A histidine on a loop, next to a phenylalanine and near several positively charged side chains, marks this site on an FCD domain-containing protein from Alphaproteobacteria. The binder is an antibody Fv.

Target sequence: MTWRDDLDALQFVAKNHGNCLVHRRAFRALLQKPPLQRDCEAFFQEHREAFEAAASAKIDAKTIADGVNFHLNSRQIRASLEEMGAGSRSQFVE

Starting design: VH: EVQLVQSGAEVKKPGSSVKVSCKASGGTSIDYLVSWVRQAPGQGLEWMGGIFLDDDDPNYAQKFQGRVTITADESTSTAYMELSSLRSEDTAVYYCARASILQDIEPSWGQGTLVTVSS VL: NFMLTQPHSVSESPGKTVTISCTRSSGKISSNPVYWYQQRPGSAPTTVIYRNSKRASGVPDRFSGSIDSSSNSASLTISGLKTEDEADYYCQSIYASDYALVFGGGTKLTVL

Predicted complex (target, then binder):
Amino acid sequence: MTWRDDLDALQFVAKNHGNCLVHRRAFRALLQKPPLQRDCEAFFQEHREAFEAAASAKIDAKTIADGVNFHLNSRQIRASLEEMGAGSRSQFVE
Amino acid sequence: EVQLVQSGAEVKKPGSSVKVSCKASGGTSIDYLVSWVRQAPGQGLEWMGGIFLDDDDPNYAQKFQGRVTITADESTSTAYMELSSLRSEDTAVYYCARASILQDIEPSWGQGTLVTVSS
Amino acid sequence: NFMLTQPHSVSESPGKTVTISCTRSSGKISSNPVYWYQQRPGSAPTTVIYRNSKRASGVPDRFSGSIDSSSNSASLTISGLKTEDEADYYCQSIYASDYALVFGGGTKLTVL
């Protein structure tokens, strides 16, 4: 994954061989705070599988062509986090 | 290749609301950012907010936060902008425009919708 | 956010060259792509230049866009001016974190 300063977004390659972008705005909603770039990158690394699954789901649902770039919003990512199981909510502490 | 067709002109009273539609034809809904921009008589272009056609994730200019609602219906390729609590200074031509964040695509503009707010 | 500043008006004779500037107040002009729109009286804007230097479909090659990092500005250059080029011209950039469009104040081009 890489950070795109010009887009203020995290970028990773999705299964359609296009770039999937997650804007800082989406991480702000997921983390419920104004995140630094490093906060966004850390959250992605912790939940990489959920981000990749959300991207794959969007590709399939929207029939996104090979090589086409697209973005994910916080709701799409949150849906993937919840689908993958417990523990994705930031406030759930044992 | 992309065309944006807006709803017709409206005359409104102060305190009422207006909802303008913007129907897109041609192209894909992916990375299809519909932006709403208004222009008061003799003035420049002012961004109000935007939404991606394929997502329900609007964003608003701070000036309009609380008065503007932007929505999209991907099945009809139509975006909407609703401005409430209208005042005389809201008299303007309201444009929708297509932008792309990720693709190398030239922006397209709707024809504009004149909204006149008069007592 | 940043602001984009344009001259209020420019004028030049047919056949000559004019340059319209667009200066960014904070951050680097190169950080976000710049767009140029033409607006004739009573009409919607139309795209002339997108992503700094690319001409929109149907735009003559006498229109060009550029970026200058030293002055932190973008420029629209129109050579071989024609009377039909008389219009308002707006630069625009994107504040990408919010998908926010930032417009310059506009420049009225008069062809005398």

All structures here are computed, and each outcome comes from comparing modelled interfaces rather than from measurement. Numbering is sequential along each chain. Binder residues carry the label VH or VL, and unlabelled residues belong to the target. Each mutant is compared with the parent sequence, meaning the best design so far.

Can you tell whether VH Ile101Val/VL Tyr99Pro damages the interface?

Result: No, predicted binding holds, and the parent sequence stays. VL Pro99 gives up the tyrosine's packing against His23, while VH Val101 settles against Leu7, which the isoleucine only grazes. These changes may offset each other, but neither replacement is tested alone.

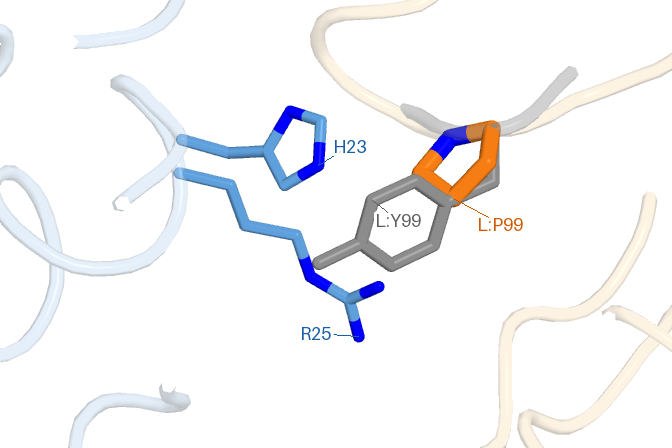
VL Tyr99Pro near His23 and Arg25, with the old side chain gray, the new one orange and target residues blue. These views use one predicted model apiece and draw its polar contacts as dashes; a bond that most other predictions lack is treated as absent in the text.

Is VH Gln103Asn bad news for binding?

Result: No, it is very good news: predicted binding improves greatly, and this mutant becomes the parent sequence. Both amides hydrogen-bond from CDR-H3 to the backbone of Asn69, but the shorter asparagine also rests against that residue. The closer fit probably outweighs some contact lost elsewhere with Arg25 and Asn69.

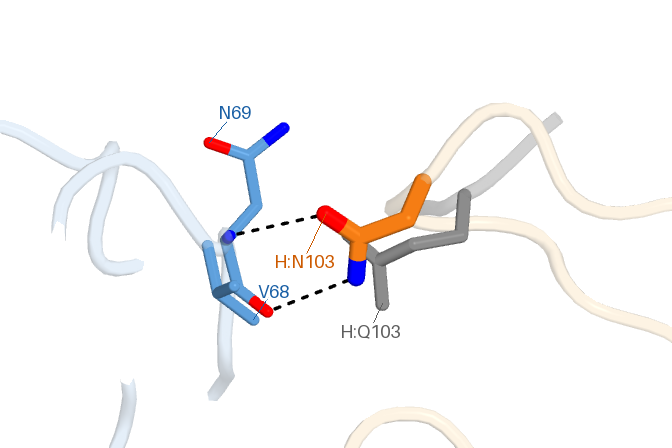
VH Gln103Asn beside target Val68 and Asn69.

Does VL Tyr95Glu make a better or a worse binder?

Result: Neither; predicted binding is comparable, and the replacement is not kept. Neither side chain makes lasting contact with the target from this CDR-L3 position, which may be why such different chemistry is tolerated.

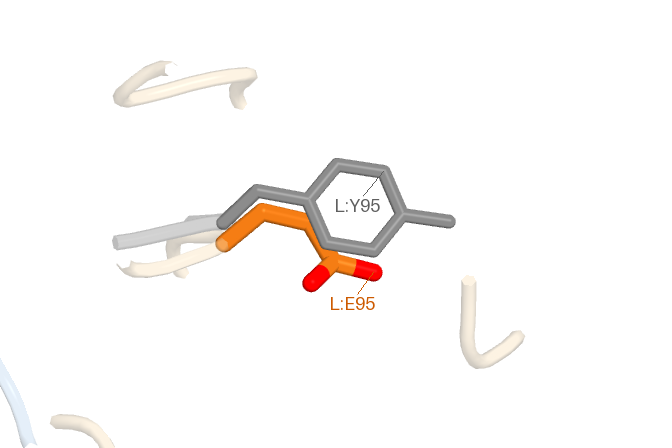
VL Tyr95Glu, with no target residue close enough to draw.

Does VH Asp54Gly/VL Tyr99Phe harm the interface?

Result: No, binding is predicted to benefit, and both replacements enter the parent sequence. Glycine removes a CDR-H2 salt bridge to Lys58, but VH Asp31 takes over that pairing, also meeting Phe70 and hydrogen-bonding to the backbone of His71. VL Phe99 keeps a ring against His23 while losing the tyrosine's hydrogen bond. The new role of VH Asp31 may explain the gain, though neither replacement can be credited alone.

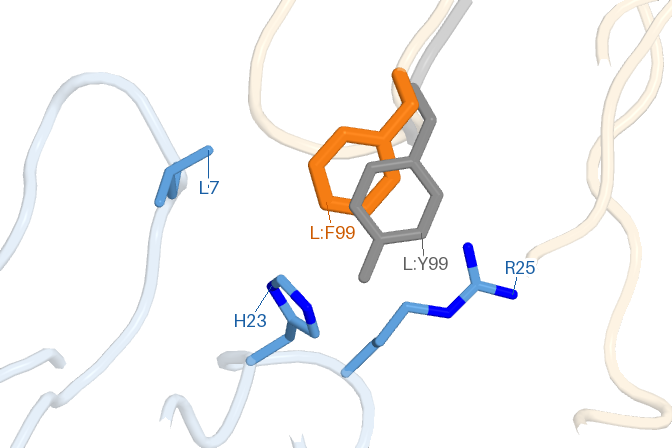
VL Tyr99Phe among target Leu7, His23 and Arg25.

Would VH Leu53Glu be bad news for the binder?

Result: No, it is good news for predicted binding, and the parent sequence adopts it. Neither residue steadily touches the target from this CDR-H2 position, so the contacts do not explain the gain. Extra negative charge might suit the site's lysines and arginines from a distance.

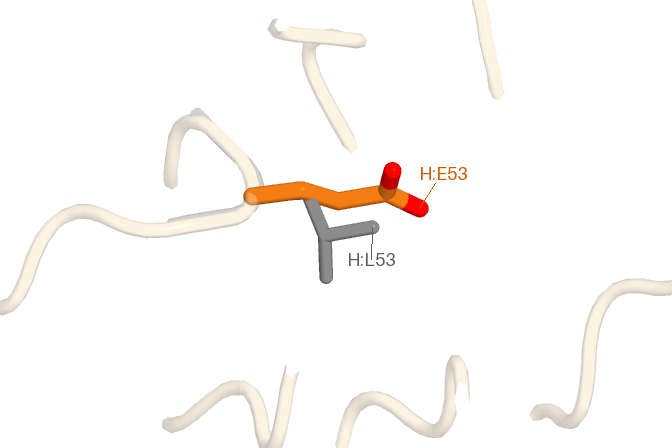
VH Leu53Glu, with no target residue near enough to show.

Is the binder better or worse with VH Ile30Asp?

Result: It is predicted to be worse, so isoleucine stays. In CDR-H1, it nestles against Lys62, Ile64 and Phe70, whereas aspartate only brushes Val68. A short, charged side chain seems poorly suited to covering this largely nonpolar patch.

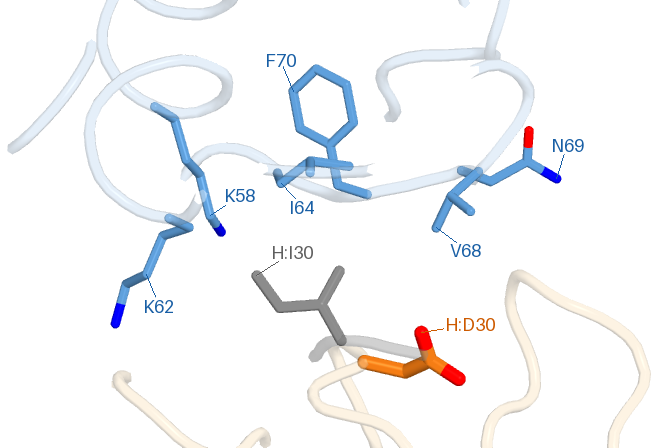
VH Ile30Asp with target residues including Lys62, Ile64, Val68 and Phe70.

Would you expect VH Asn59Tyr/VL Ser31His to damage the interface?

Result: Yes, predicted binding suffers, and the pair is dropped. VH Tyr59 trades a CDR-H2 hydrogen bond to Arg25 for packing. In CDR-L1, where serine skims Asp6, VL His31 lies against Asp5 and Asp6 and bonds to the Asp5 backbone. Meanwhile, VH Ile30 loses its hold on Lys62, Ile64 and Phe70, which may cost more than the new contacts return.

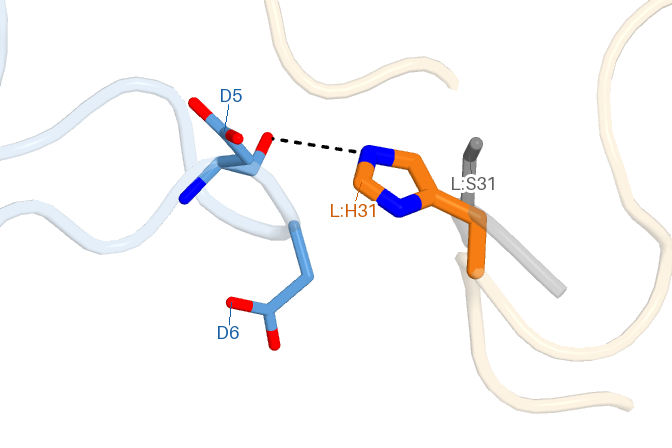
VL Ser31His beside target Asp5 and Asp6.

Is VH Ile105Glu/VL Ser30Gly bad news for binding?

Result: The prediction is neither good nor bad, and the parent sequence stands. These CDR-H3 and CDR-L1 positions lack persistent target contacts before and after, consistent with the neutral outcome.

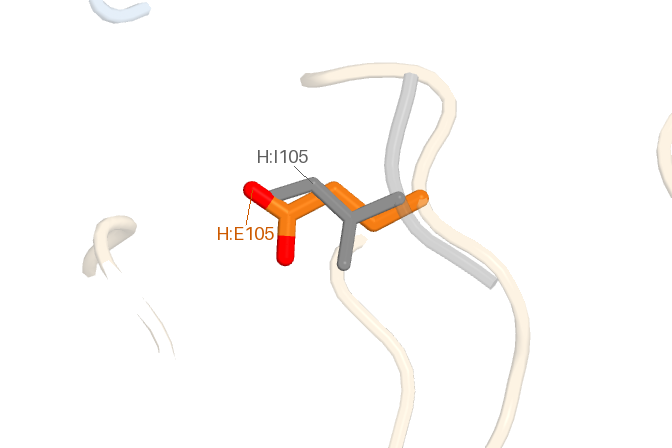
VH Ile105Glu, with no target residue within drawing distance.

Does VH Asp31His give a better or a worse binder?

Result: A far worse one is predicted, so aspartate stays. Histidine leans on Val68 but forfeits the salt bridge to Lys58 and the contacts with His71. In CDR-H3, VH Ile101 also leaves Leu7 and VH Leu102 leaves His71, suggesting that the aspartate helps seat more than its own loop.

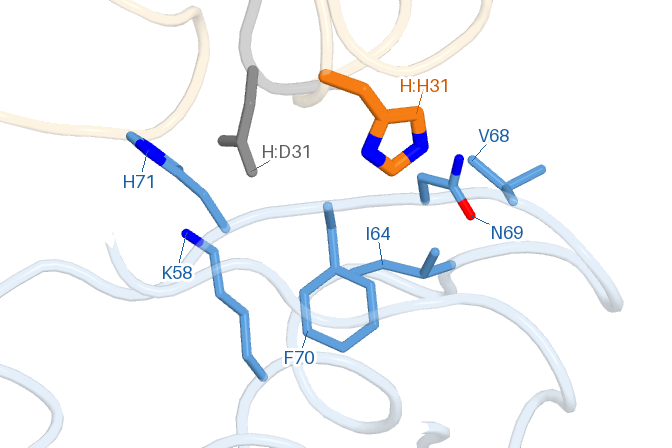
VH Asp31His with target residues including Lys58, Val68, Phe70 and His71.

Does VH Asp56Asn/VH Asn103Leu damage the interface?

Result: Yes, predicted binding suffers badly, and neither replacement is kept. Neutral VH Asn56 cannot maintain the CDR-H2 salt bridge to Arg75. VH Leu103, whose side chain cannot hydrogen-bond, leaves Asn69 and meets Leu7. Either polar loss could contribute, and this mutant does not separate them.

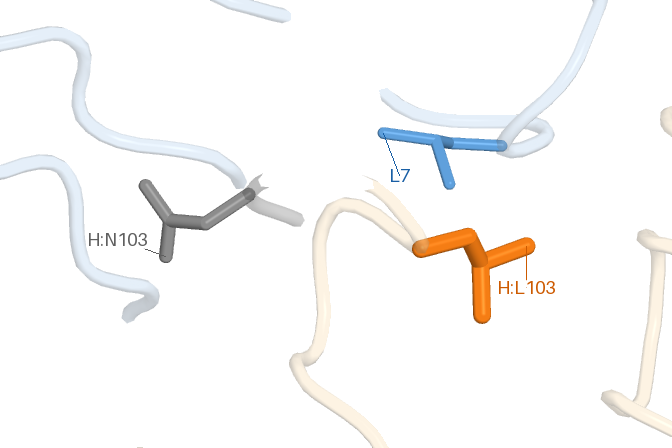
VH Asn103Leu near target Leu7, with the old binder laid onto the new pose.

Would VH Asp31His/VH Asn103His be bad news?

Result: Yes, it is very bad news for predicted binding, and the parent sequence is unchanged. VH His103 preserves the bond to the Asn69 backbone and touches Val68 as well. VH His31 rests on Phe70, without the aspartate's links to Lys58 and His71. Since VH Asp31His is so costly alone, it could account for the decline, leaving the effect of VH His103 uncertain.

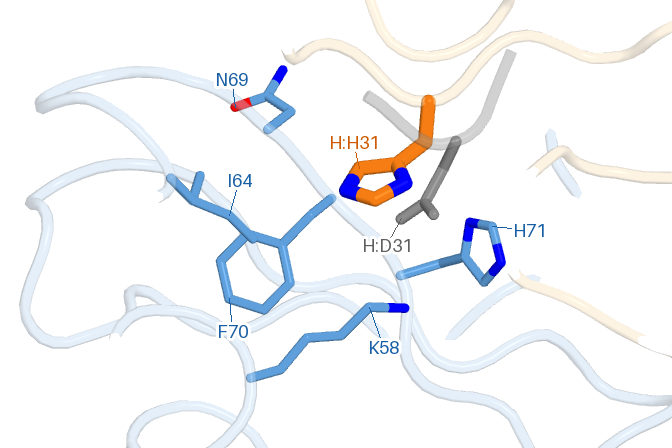
VH Asp31His among target Lys58, Ile64, Asn69, Phe70 and His71.

Is the binder better or worse with VH Asp56Glu?

Result: Neither; modelled binding is comparable, and aspartate is retained. The longer glutamate only grazes Arg75, but VH Asp57 switches its salt bridge from Arg25 to Arg75. Neighbouring acids in CDR-H2 appear able to cover for one another.

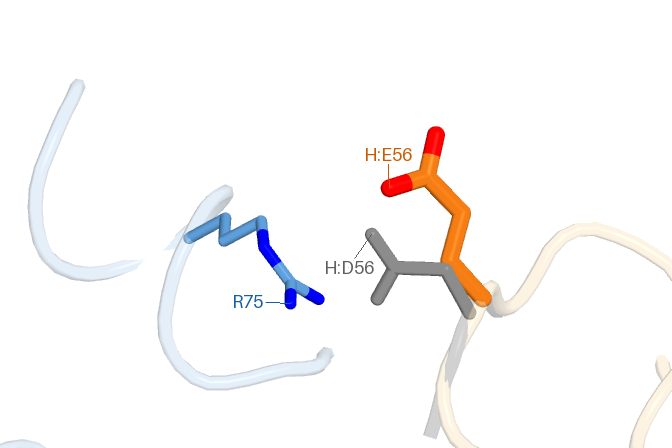
VH Asp56Glu beside target Arg75.

Can you tell whether VH Asn103Ser/VL Ser97Asn harms the interface?

Result: Yes, predicted binding falls sharply, and the pair is set aside. VH Ser103 loses both the hydrogen bond and the snug contact with Asn69, while VL Asn97 in CDR-L3, like the serine before it, hardly reaches the target. A side chain too short at VH position 103 is the likelier cause, though it is not tested alone.

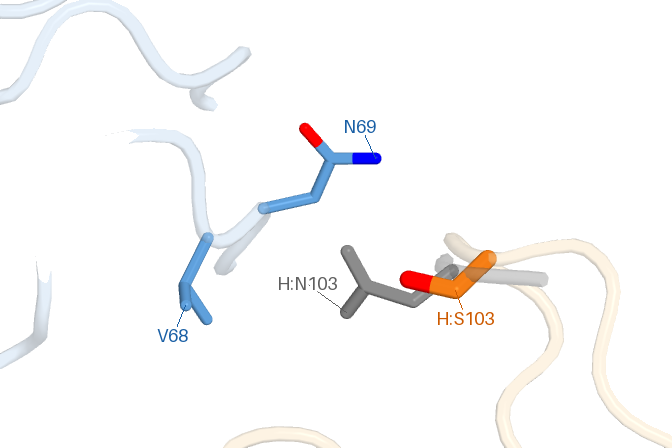
VH Asn103Ser beside target Val68 and Asn69.

Is VH Asp31Thr bad news for binding?

Result: Yes, predicted binding weakens, and aspartate remains. Threonine still touches His71 but loses the bond to its backbone and the salt bridge to Lys58. Adjacent VH Ile30 also slips off its patch. Together with the histidine result, this suggests that packing cannot substitute for the carboxylate.

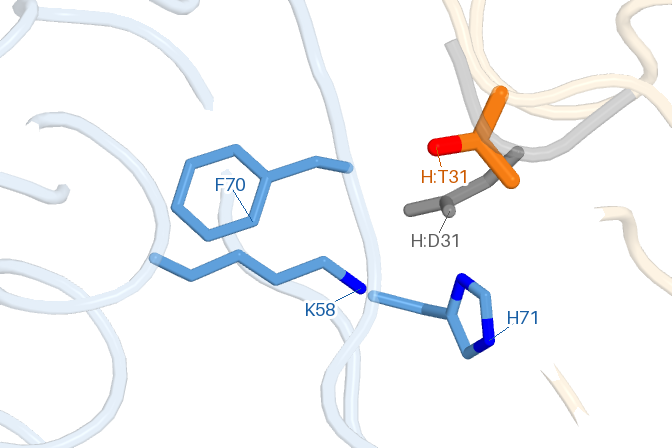
VH Asp31Thr with target Lys58, Phe70 and His71.

Does VL Arg51Tyr make a better or a worse binder?

Result: Neither; predicted binding stays comparable, so the parent sequence stands. The CDR-L2 arginine forms a salt bridge with Asp6 but also sits near the like charge of Arg4. Tyrosine, just brushing Asp6, removes both attraction and repulsion, which plausibly cancel.

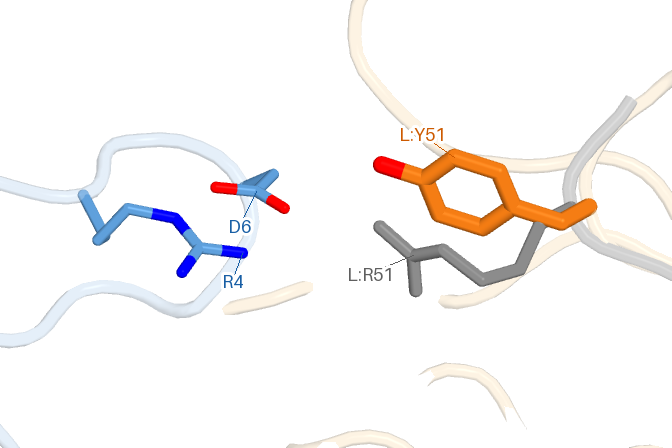
VL Arg51Tyr near target Arg4 and Asp6.

The best design in the series carries VH Leu53Glu/VH Asp54Gly/VH Gln103Asn/VL Tyr99Phe. It is predicted to bind far better than the start, and its interface is modelled with confidence.

Final design: VH: EVQLVQSGAEVKKPGSSVKVSCKASGGTSIDYLVSWVRQAPGQGLEWMGGIFEGDDDPNYAQKFQGRVTITADESTSTAYMELSSLRSEDTAVYYCARASILNDIEPSWGQGTLVTVSS VL: NFMLTQPHSVSESPGKTVTISCTRSSGKISSNPVYWYQQRPGSAPTTVIYRNSKRASGVPDRFSGSIDSSSNSASLTISGLKTEDEADYYCQSIYASDFALVFGGGTKLTVL

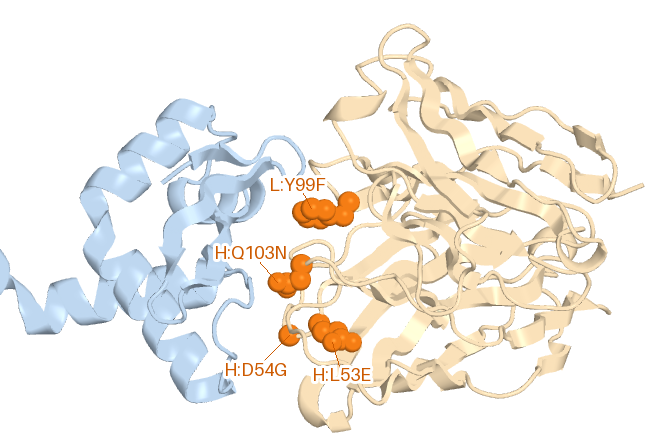
The whole final complex, with the target pale blue, the binder pale orange and side chains that differ from the start as orange spheres.

The predictions favor a binder that grips the target loop from Asn69 to His71. That calls for asparagine at VH position 103 to fit against Asn69 and bond to its backbone, aspartate at VH position 31 to link Lys58 with His71, and a hydrophobic side chain at VH position 30 to cover Ile64 and Phe70. VH Phe52 and VH Leu102 also press on His71, though neither is varied, and VL Phe99 sets a ring against His23.

Around this core, the predictions favor an acidic VH surface, with VH Asp56 facing Arg75, VH Asp57 facing Arg25, framework VH Glu74 facing Lys62, and VH Glu53 helping without steady contact. They argue against putting an acid at VH position 30, removing the one at VH position 31, or adding contacts elsewhere at the expense of the nonpolar patch. Leucine and serine at VH position 103 also look best avoided, although that evidence comes only from paired replacements.